The target is a 1,4-alpha-glucan branching enzyme from Nocardia, possibly a single domain of it. Its binding site spans strands and neighboring loops, where aromatic side chains lie among charged and polar ones. The structures and outcomes below are model predictions, plausible but never checked by experiment.

Target sequence: MPDPEPADGYRVTTEPSVIRSWAEHRGARPAVASDPGRPDGPEPLRINFPGYREDGLREVSWDEWFRLFDERELAFVFQEQTAEGGPSSFYRLDARPAEP

Starting design, an 85-residue minibinder: PPELSDEEYRFPLNRLFNRHQEVSEEGKREIVRELEEIFRRIIREGKLHLAREFIEHARQFRDEYLEEMIERLERMLEEAERELQ

The two are predicted to dock like this:
């Protein structure tokens, strides 16, 4: 079975340097979120973008973010460019693929 | 105040999509309503390329609540595109 591939314009990585570079070129910082529906649960990982002030995010260090990212076996799926060719801020976190 | 830029839409969309993956079923439905409201604004402002990106991004999650939403959004986008023809 071949490795899963994202849709056109999306890339997948688990490399901290790639994730950090992508975020920092967009002025974003690592964060975690509160989950009001599950206050006891783990705080989800987020990337916090500076042009948008949202409540409920707590900024953390990249070291803590990547430790949680690796512990939770996540992959970072991100868009490099919008349809118009500018830098995109779209991303998501997926479980790492289980391939033979 | 001036019109929102595409990035000013993308930021809250990013937050809502990612939060949708981490909340209860009640929270998921609330977020879908918020996403649809933002989508309607995008359509109203004529940002049809952003509307397409919105739908494509939502599809990447392979989430049943978002896929149900996508069916509604695709119909709204098709209607908007027809009105520009």
């Amino acid at each position: 079975m071949p490795d899963p591939e994202p849709a056109d314009g999306y890339r997948v990585t688990t490399e901290p340097s790639v994730i950090r570079s992508w975020a920092e070129h967009r002025g974003a910082r690592p964060a975690v979120a509160s989950d009001p529906g599950r206050p006891d649960g783990p705080e989800p990982l987020r990337i916090n973008f500076p042009g948008y002030r949202e409540d409920g995010l707590r900024e953390v260090s990249w070291d803590e973010w990547f430790r949680l990212f690796d512990e939770r076996e996540l992959a970072f799926v991100f868009q490099e460019q919008t349809a118009e060719g500018g830098p995109s801020s779209f991303y998501r976190l997926d479980a790492r693929p289980a391939e033979p | 105040p001036p019109e929102l830029s595409d990035e000013e839409y993308r930021f809250p969309l990013n937050r809502l999509f990612n939060r949708h993956q981490e909340v209860s079923e009640e929270g998921k439905r609330e977020i879908v309503r918020e996403l649809e409201e933002i989508f309607r604004r995008i359509i109203r402002e004529g940002k049809l390329h952003l509307a397409r990106e919105f739908i494509e991004h939502a599809r990447q999650f392979r989430d049943e609540y978002l896929e149900e939403m996508i069916e509604r959004l695709e119909r709204m986008l098709e209607e908007a595109e027809r009105e520009l023809q």

At the start, binder helix 1 lay along target Phe49, Tyr52 and Ser89 to Tyr91, while helix 3 met target Tyr10, Phe90 and Arg92. Each step made substitutions in the working design, the best so far, and was compared with it.

## Step 1: N14L

Binder Asn14, in helix 1, hydrogen-bonded to the backbone of target Ser89 and Tyr91 and rested against Phe90 and Tyr91. Leucine improved predicted binding, and the variant became the working design. Leu14 lay among target Phe49, Tyr52 and Tyr91, where burying a nonpolar side chain probably outweighed the lost hydrogen bonds.

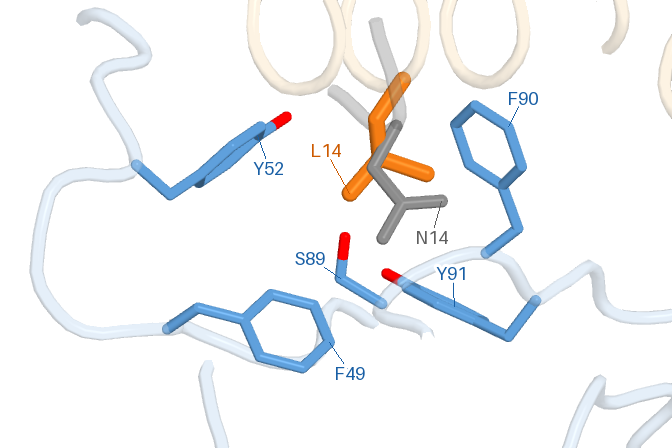
N14L beside target Phe49, Tyr52 and Tyr91, with the old side chain gray, the new one orange and target residues blue. Each close-up shows one of several predicted models, with close polar atoms joined by dashes; the description keeps to bonds found in a majority of the models.

## Step 2: F11V/E37R

Binder Phe11, in helix 1, covered target Phe49, Gly51 and Tyr52, while Glu37 in helix 2 had no lasting contact. The variant was a much poorer predicted binder and could not be placed reliably. Lost aromatic packing may have contributed, but the charge reversal was not tested separately.

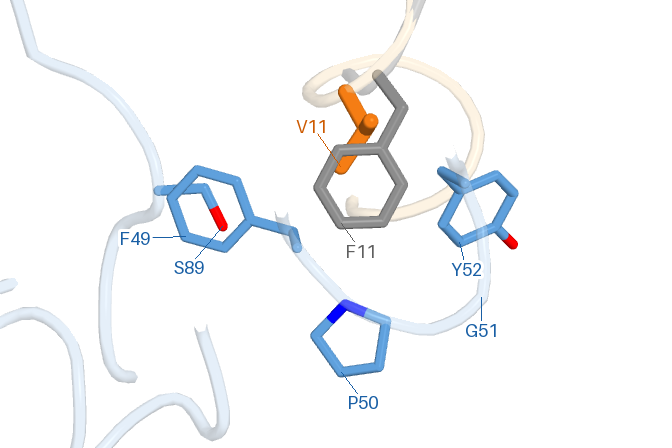
F11V beside target Phe49, Gly51 and Tyr52.

## Step 3: F11V/Q60S

The same shortening of binder Phe11 was paired with a substitution at Gln60 in helix 3, which touched target Tyr10 and Arg92 and hydrogen-bonded to the latter through its backbone. The calculation strongly disfavored the pair. No dependable pose emerged to show which smaller side chain mattered.

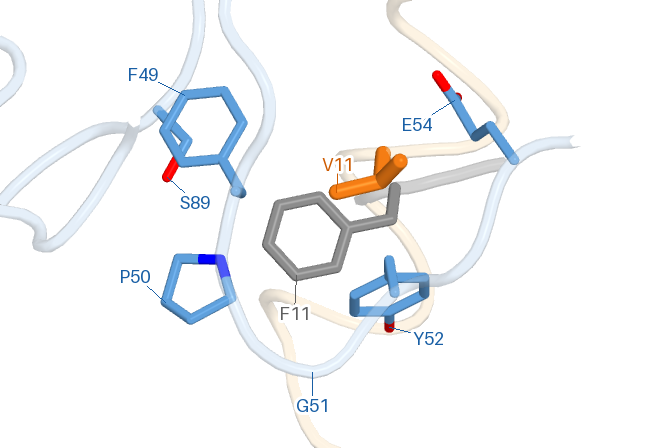
F11V near target Phe49, Tyr52 and Ser89.

## Step 4: R15Q/L35I/Q60S

Binder Arg15, in helix 1, lay against target Tyr52 and Glu54 and hydrogen-bonded to the Arg53 backbone. Binder Leu35 in helix 2 had no stable contact, and Gln60 met target Tyr10 and Arg92. Predicted binding was greatly reduced. The binder's position became uncertain, leaving the cause unresolved.

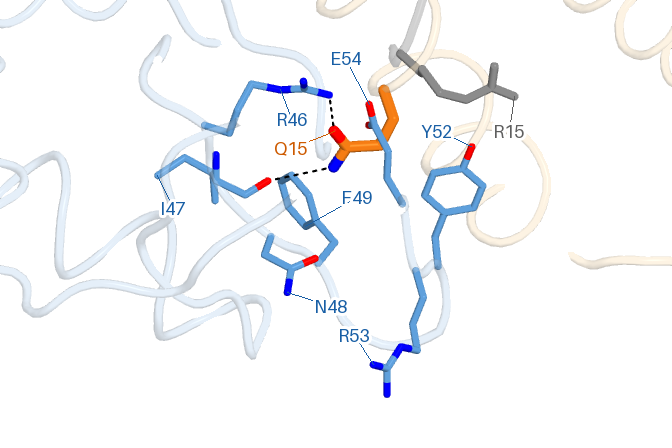
R15Q near target Arg46, Tyr52 and Glu54.

## Step 5: F11V/L14T

Binder Phe11 and Leu14 both leaned on target Phe49 and Tyr52. Shrinking them together was predicted to destabilize the complex severely, and no convincing pose remained. With the rest of the helix unaltered, the smaller side chains may have covered this aromatic patch poorly.

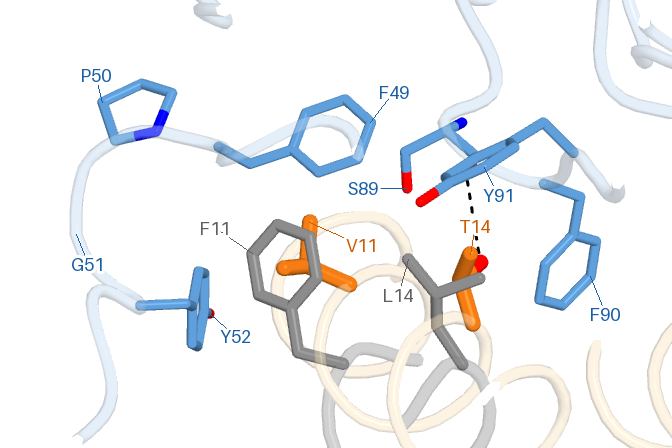
L14T and F11V beside target Phe49, Tyr52 and Tyr91.

## Step 6: R10N

Binder Arg10, in helix 1, rested on target Phe90. The asparagine variant was inferior by the score. Asn10 kept no consistent contact, probably for lack of reach, and a new hydrogen bond from binder His49 to target Glu84 evidently did not compensate.

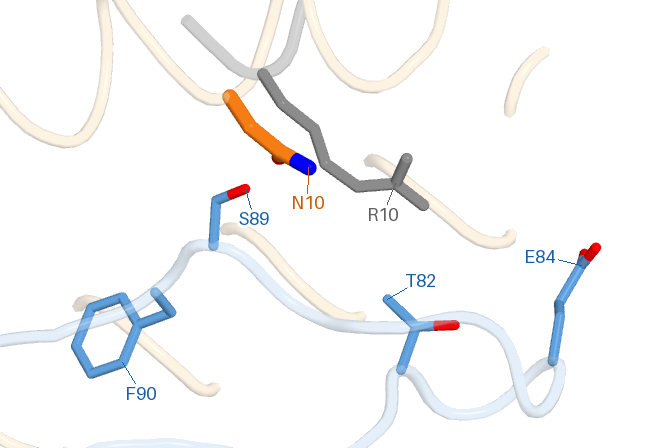
R10N near target Thr82, Glu84 and Phe90.

## Step 7: E22V

Binder Glu22, in helix 1, touched target Pro44 and formed a salt bridge with Arg46. Valine made a far poorer predicted binder, with no trustworthy placement. This version of the interface may have depended on the charge pair.

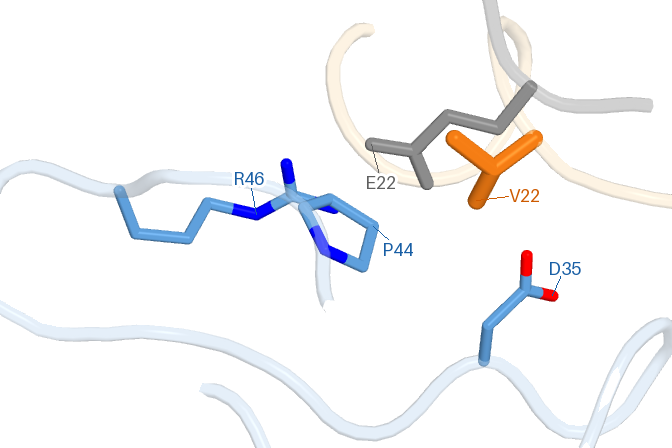
E22V beside target Pro44 and Arg46.

## Step 8: F11V/L14T/R15Q

Binder Phe11, Leu14 and Arg15 all contacted target Tyr52, with the first two also on Phe49 and the arginine reaching Glu54. Predicted binding was greatly improved, and all three substitutions entered the working design.

Val11 retained target Phe49. Thr14 met Phe49, Ser89 and Phe90 and restored hydrogen bonds to the Ser89 and Tyr91 backbone. Gln15 lay on Tyr52, bonded to the Phe49 backbone, and used its own backbone to bond to Arg46. Only R15Q distinguished this variant from step 5, so it was decisive alongside Val11 and Thr14, although it had not rescued the different combination in step 4. The smaller residues probably let the helix settle against the target's backbone as a group.

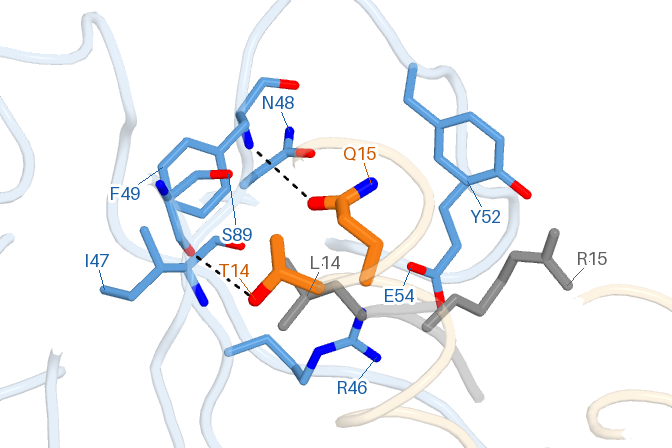
L14T and R15Q among target Arg46, Phe49, Tyr52 and Ser89.

## Step 9: R19N/E22D/E53Y

In helix 1, binder Arg19 and Glu22 formed salt bridges with target Glu54 and Arg46, respectively. Binder Glu53, in helix 3, touched target Thr82. The variant was far inferior by the score and lacked a reliable pose. Shorter side chains may have broken the salt bridges, though the tyrosine could also have contributed.

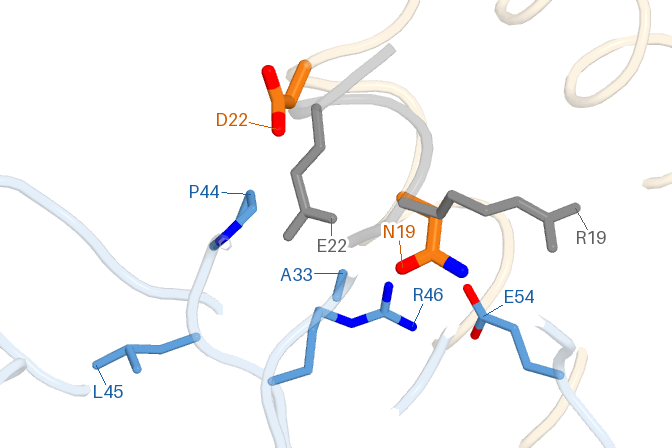
E22D and R19N near target Pro44, Arg46 and Glu54, with the variant overlaid on the earlier pose.

## Step 10: R19W

This substitution changed only binder Arg19, the partner of target Glu54. The calculation heavily disfavored tryptophan and left the binder's placement in doubt. A bulky neutral ring probably could not replace a flexible positive side chain beside that carboxylate.

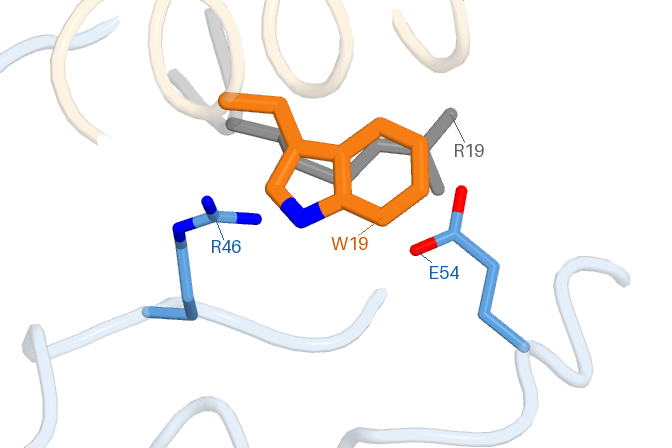
R19W near target Arg46 and Glu54.

## Step 11: E7D/R10N/T14K

In helix 1, binder Glu7 touched target Ser88 and hydrogen-bonded to Ser89, Arg10 met Thr82, Ser88 and Phe90, and Thr14 bonded to the Ser89 and Tyr91 backbone. Predicted binding fell sharply, with no credible pose. Lysine may have fitted the threonine's site badly, but its effect could not be separated from the others.

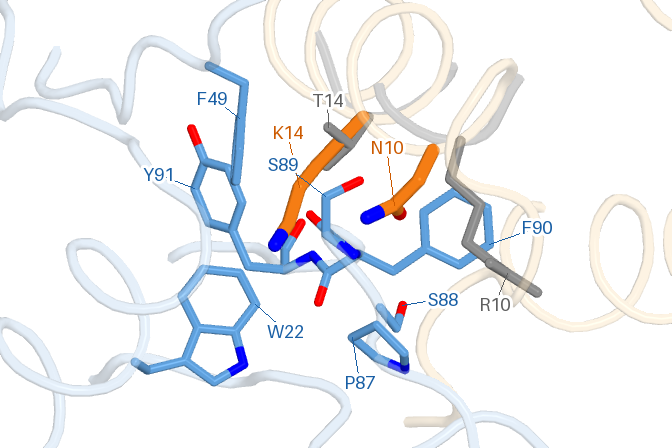
T14K and R10N near target Phe49, Ser89 and Phe90, with the variant overlaid on the earlier pose.

## Step 12: P12L

Binder Pro12, in helix 1, sat against target Tyr52. Leucine was predicted to destabilize the complex substantially. It only grazed the tyrosine, suggesting that proline's compact ring, or the backbone shape it imposes, suited this spot better.

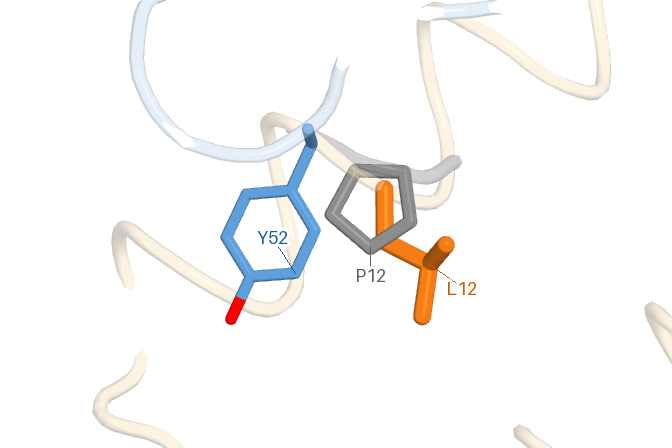
P12L beside target Tyr52.

## Step 13: T14W/L16W

Binder Thr14 was hydrogen-bonded to the target backbone, while Leu16, also in helix 1, just brushed target Tyr52. The double tryptophan variant was a much poorer predicted binder. Trp14 bonded to target Ser89 and touched Phe90, but lost Phe49 and the backbone bonds. Trp16 found no lasting partner. Excess bulk at position 14 was a plausible, though not isolated, cause.

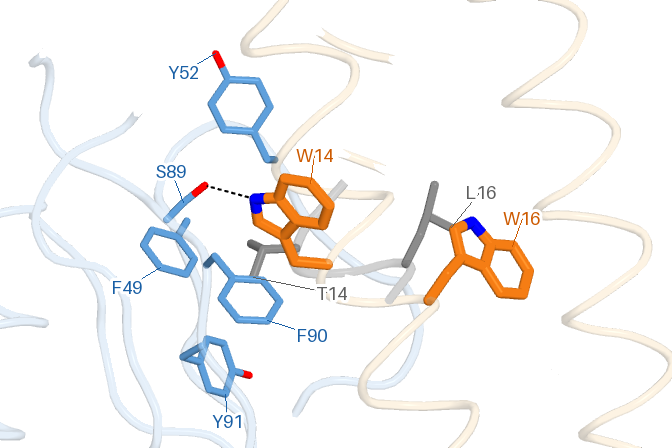
T14W and L16W near target Phe49, Tyr52, Ser89 and Phe90.

## Step 14: R19Y/F61W

Binder Arg19 paired with target Glu54, and Phe61 in helix 3 lay on target Arg92. The variant scored as far inferior. Trp61 kept its partner, but Tyr19 only skimmed target Arg46, and the binder shifted, separating its Thr14 from target Phe49. As in step 10, losing the arginine may have contributed.

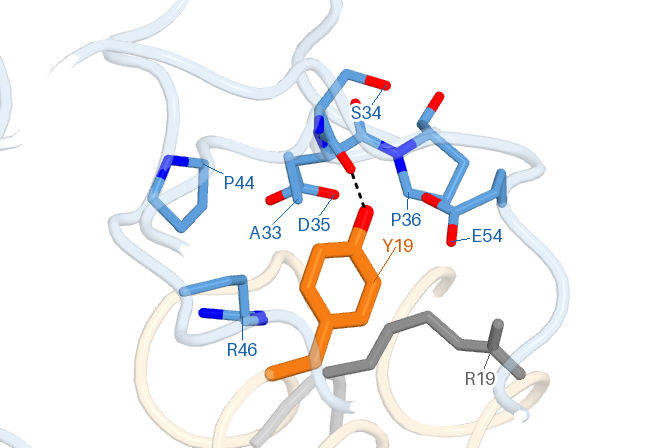
R19Y near target Pro44, Arg46 and Glu54.

## Step 15: R62Q

Binder Arg62, in a loop, touched target Pro4. Predicted binding was reduced with glutamine, which made no persistent contact. The longer arginine probably supplied useful packing at the edge of the site.

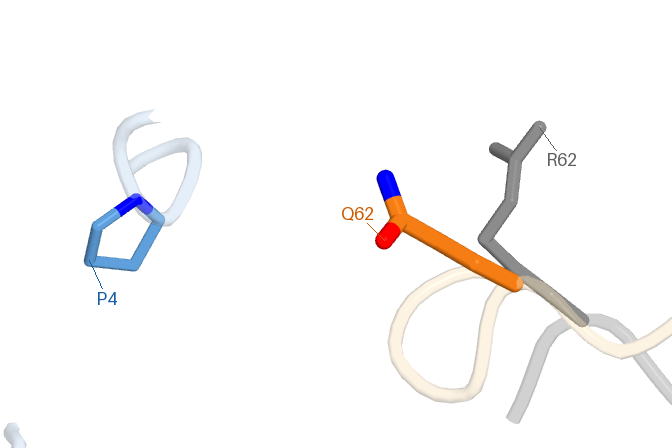
R62Q near target Pro4.

## Step 16: L13W

Binder Leu13, in helix 1, rested against target Phe90. Tryptophan left predicted binding essentially unchanged and was not adopted. Trp13 had no regular contact, while binder Arg10 gained a salt bridge with target Glu84. Either the leucine contact mattered little or the rearrangement offset its loss.

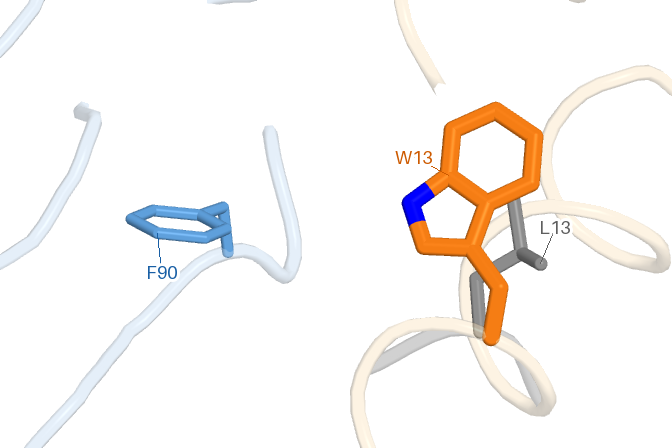
L13W near target Phe90.

## Step 17: E22V/F54N

Binder Glu22 still touched target Pro44 and paired with Arg46, whereas Phe54 in helix 3 had no stable contact. The calculation favored the pair, and both joined the working design.

Val22 kept target Pro44 without the salt bridge, and Asn54 made no lasting contact. Elsewhere, binder Arg10 paired with target Glu84, and Gln60 gained packing on Phe90 and a backbone hydrogen bond to Arg92. The contrast with step 7 could reflect F54N, the substitutions from step 8, or both.

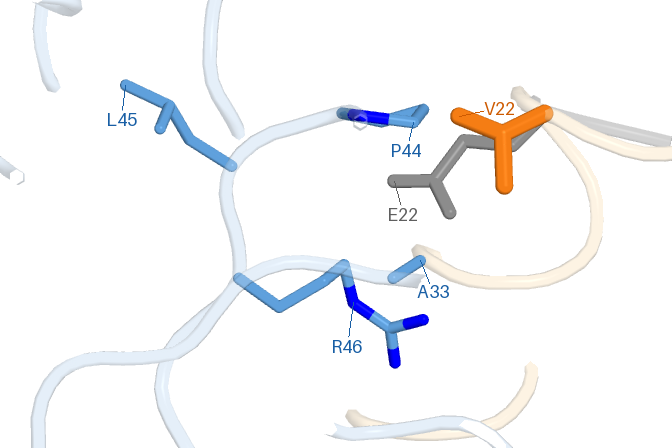
E22V beside target Pro44 and Arg46.

## Step 18: E53L

Binder Glu53 now lay close to the like-charged target Glu84. Replacing it with leucine reduced predicted binding greatly. Leu53 found no steady partner, and the binder moved, losing hydrogen bonds from its Thr14 to target Ser89 and from Gln15 to Arg46. The local contacts did not explain why removing an apparent repulsion cost so much.

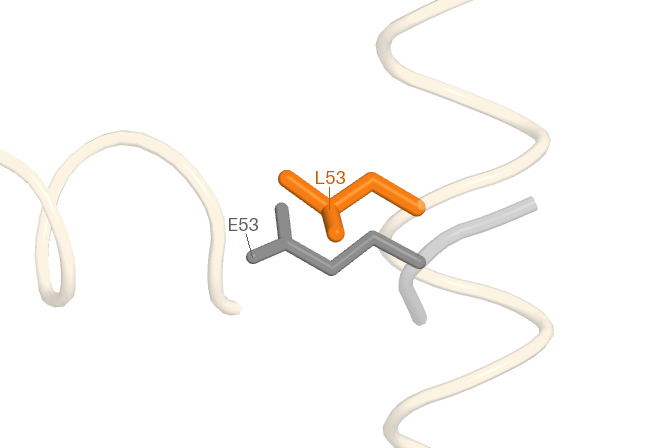
E53L, with the old binder overlaid on the new pose and no target residue near enough to draw.

## Step 19: R10N/L13V/Q60S

Binder Arg10 touched target Thr82 and paired with Glu84, Leu13 no longer had a regular contact, and Gln60 met Tyr10, Phe90 and Arg92. Predicted binding was about the same, so the working design was retained. Asn10 only brushed target Thr82 and Ser89, Val13 had no steady partner, and Ser60 touched Tyr10 and hydrogen-bonded to Arg92. New contacts, including a salt bridge from binder Arg19 to target Glu54, may have balanced the losses.

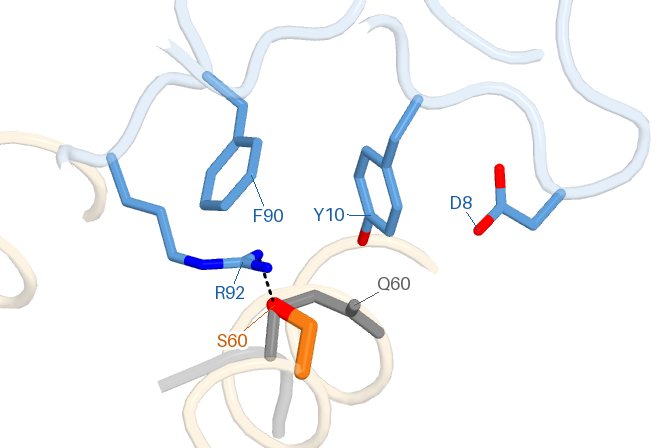
Q60S near target Tyr10, Phe90 and Arg92.

## The final design and the target's preferences

The best design came from step 17 and differed from the start by F11V/N14T/R15Q/E22V/F54N. It was a far better predicted binder, with a confidently modelled interface.

Final sequence: PPELSDEEYRVPLTQLFNRHQVVSEEGKREIVRELEEIFRRIIREGKLHLARENIEHARQFRDEYLEEMIERLERMLEEAERELQ

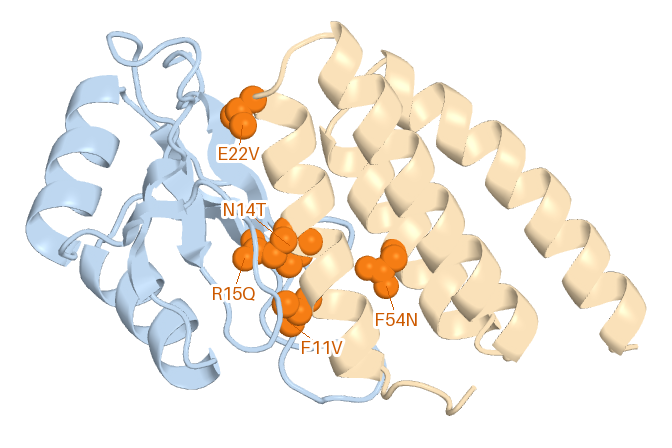
The final complex, with the target pale blue, the binder pale orange and side chains that differ from the start as orange spheres.

The predictions favored compact side chains on helix 1, combining aromatic packing with hydrogen bonds to the target backbone. Binder Val11 covered target Phe49, Pro12 met Tyr52, Thr14 bonded to the Ser89 backbone, and Gln15 engaged Arg46, Ile47 and Tyr52. Positions 11, 14 and 15 are best treated as a set, since the tested subsets fared poorly. Further along, the calculations supported arginine at binder position 19, beside target Glu54. Valine at 22, against target Pro44, was favored only in the later design, together with Asn54.

On helix 3, binder His57, Gln60 and Phe61 supplied hydrogen bonding and packing across target Tyr10, Phe90 and Arg92. Binder Asn18, against target Arg46 and Tyr91, was never varied, and neither was His57. Position 13 appeared tolerant, and the value of binder Arg10 and Gln60 seemed to depend on their surroundings.

The predictions argued against replacing binder Pro12 with leucine, Arg19 with an aromatic residue, or Arg62 with glutamine. Combinations with lysine or tryptophan at position 14 were also disfavored, as was making Glu53 hydrophobic, despite the nearby negative charge on the target.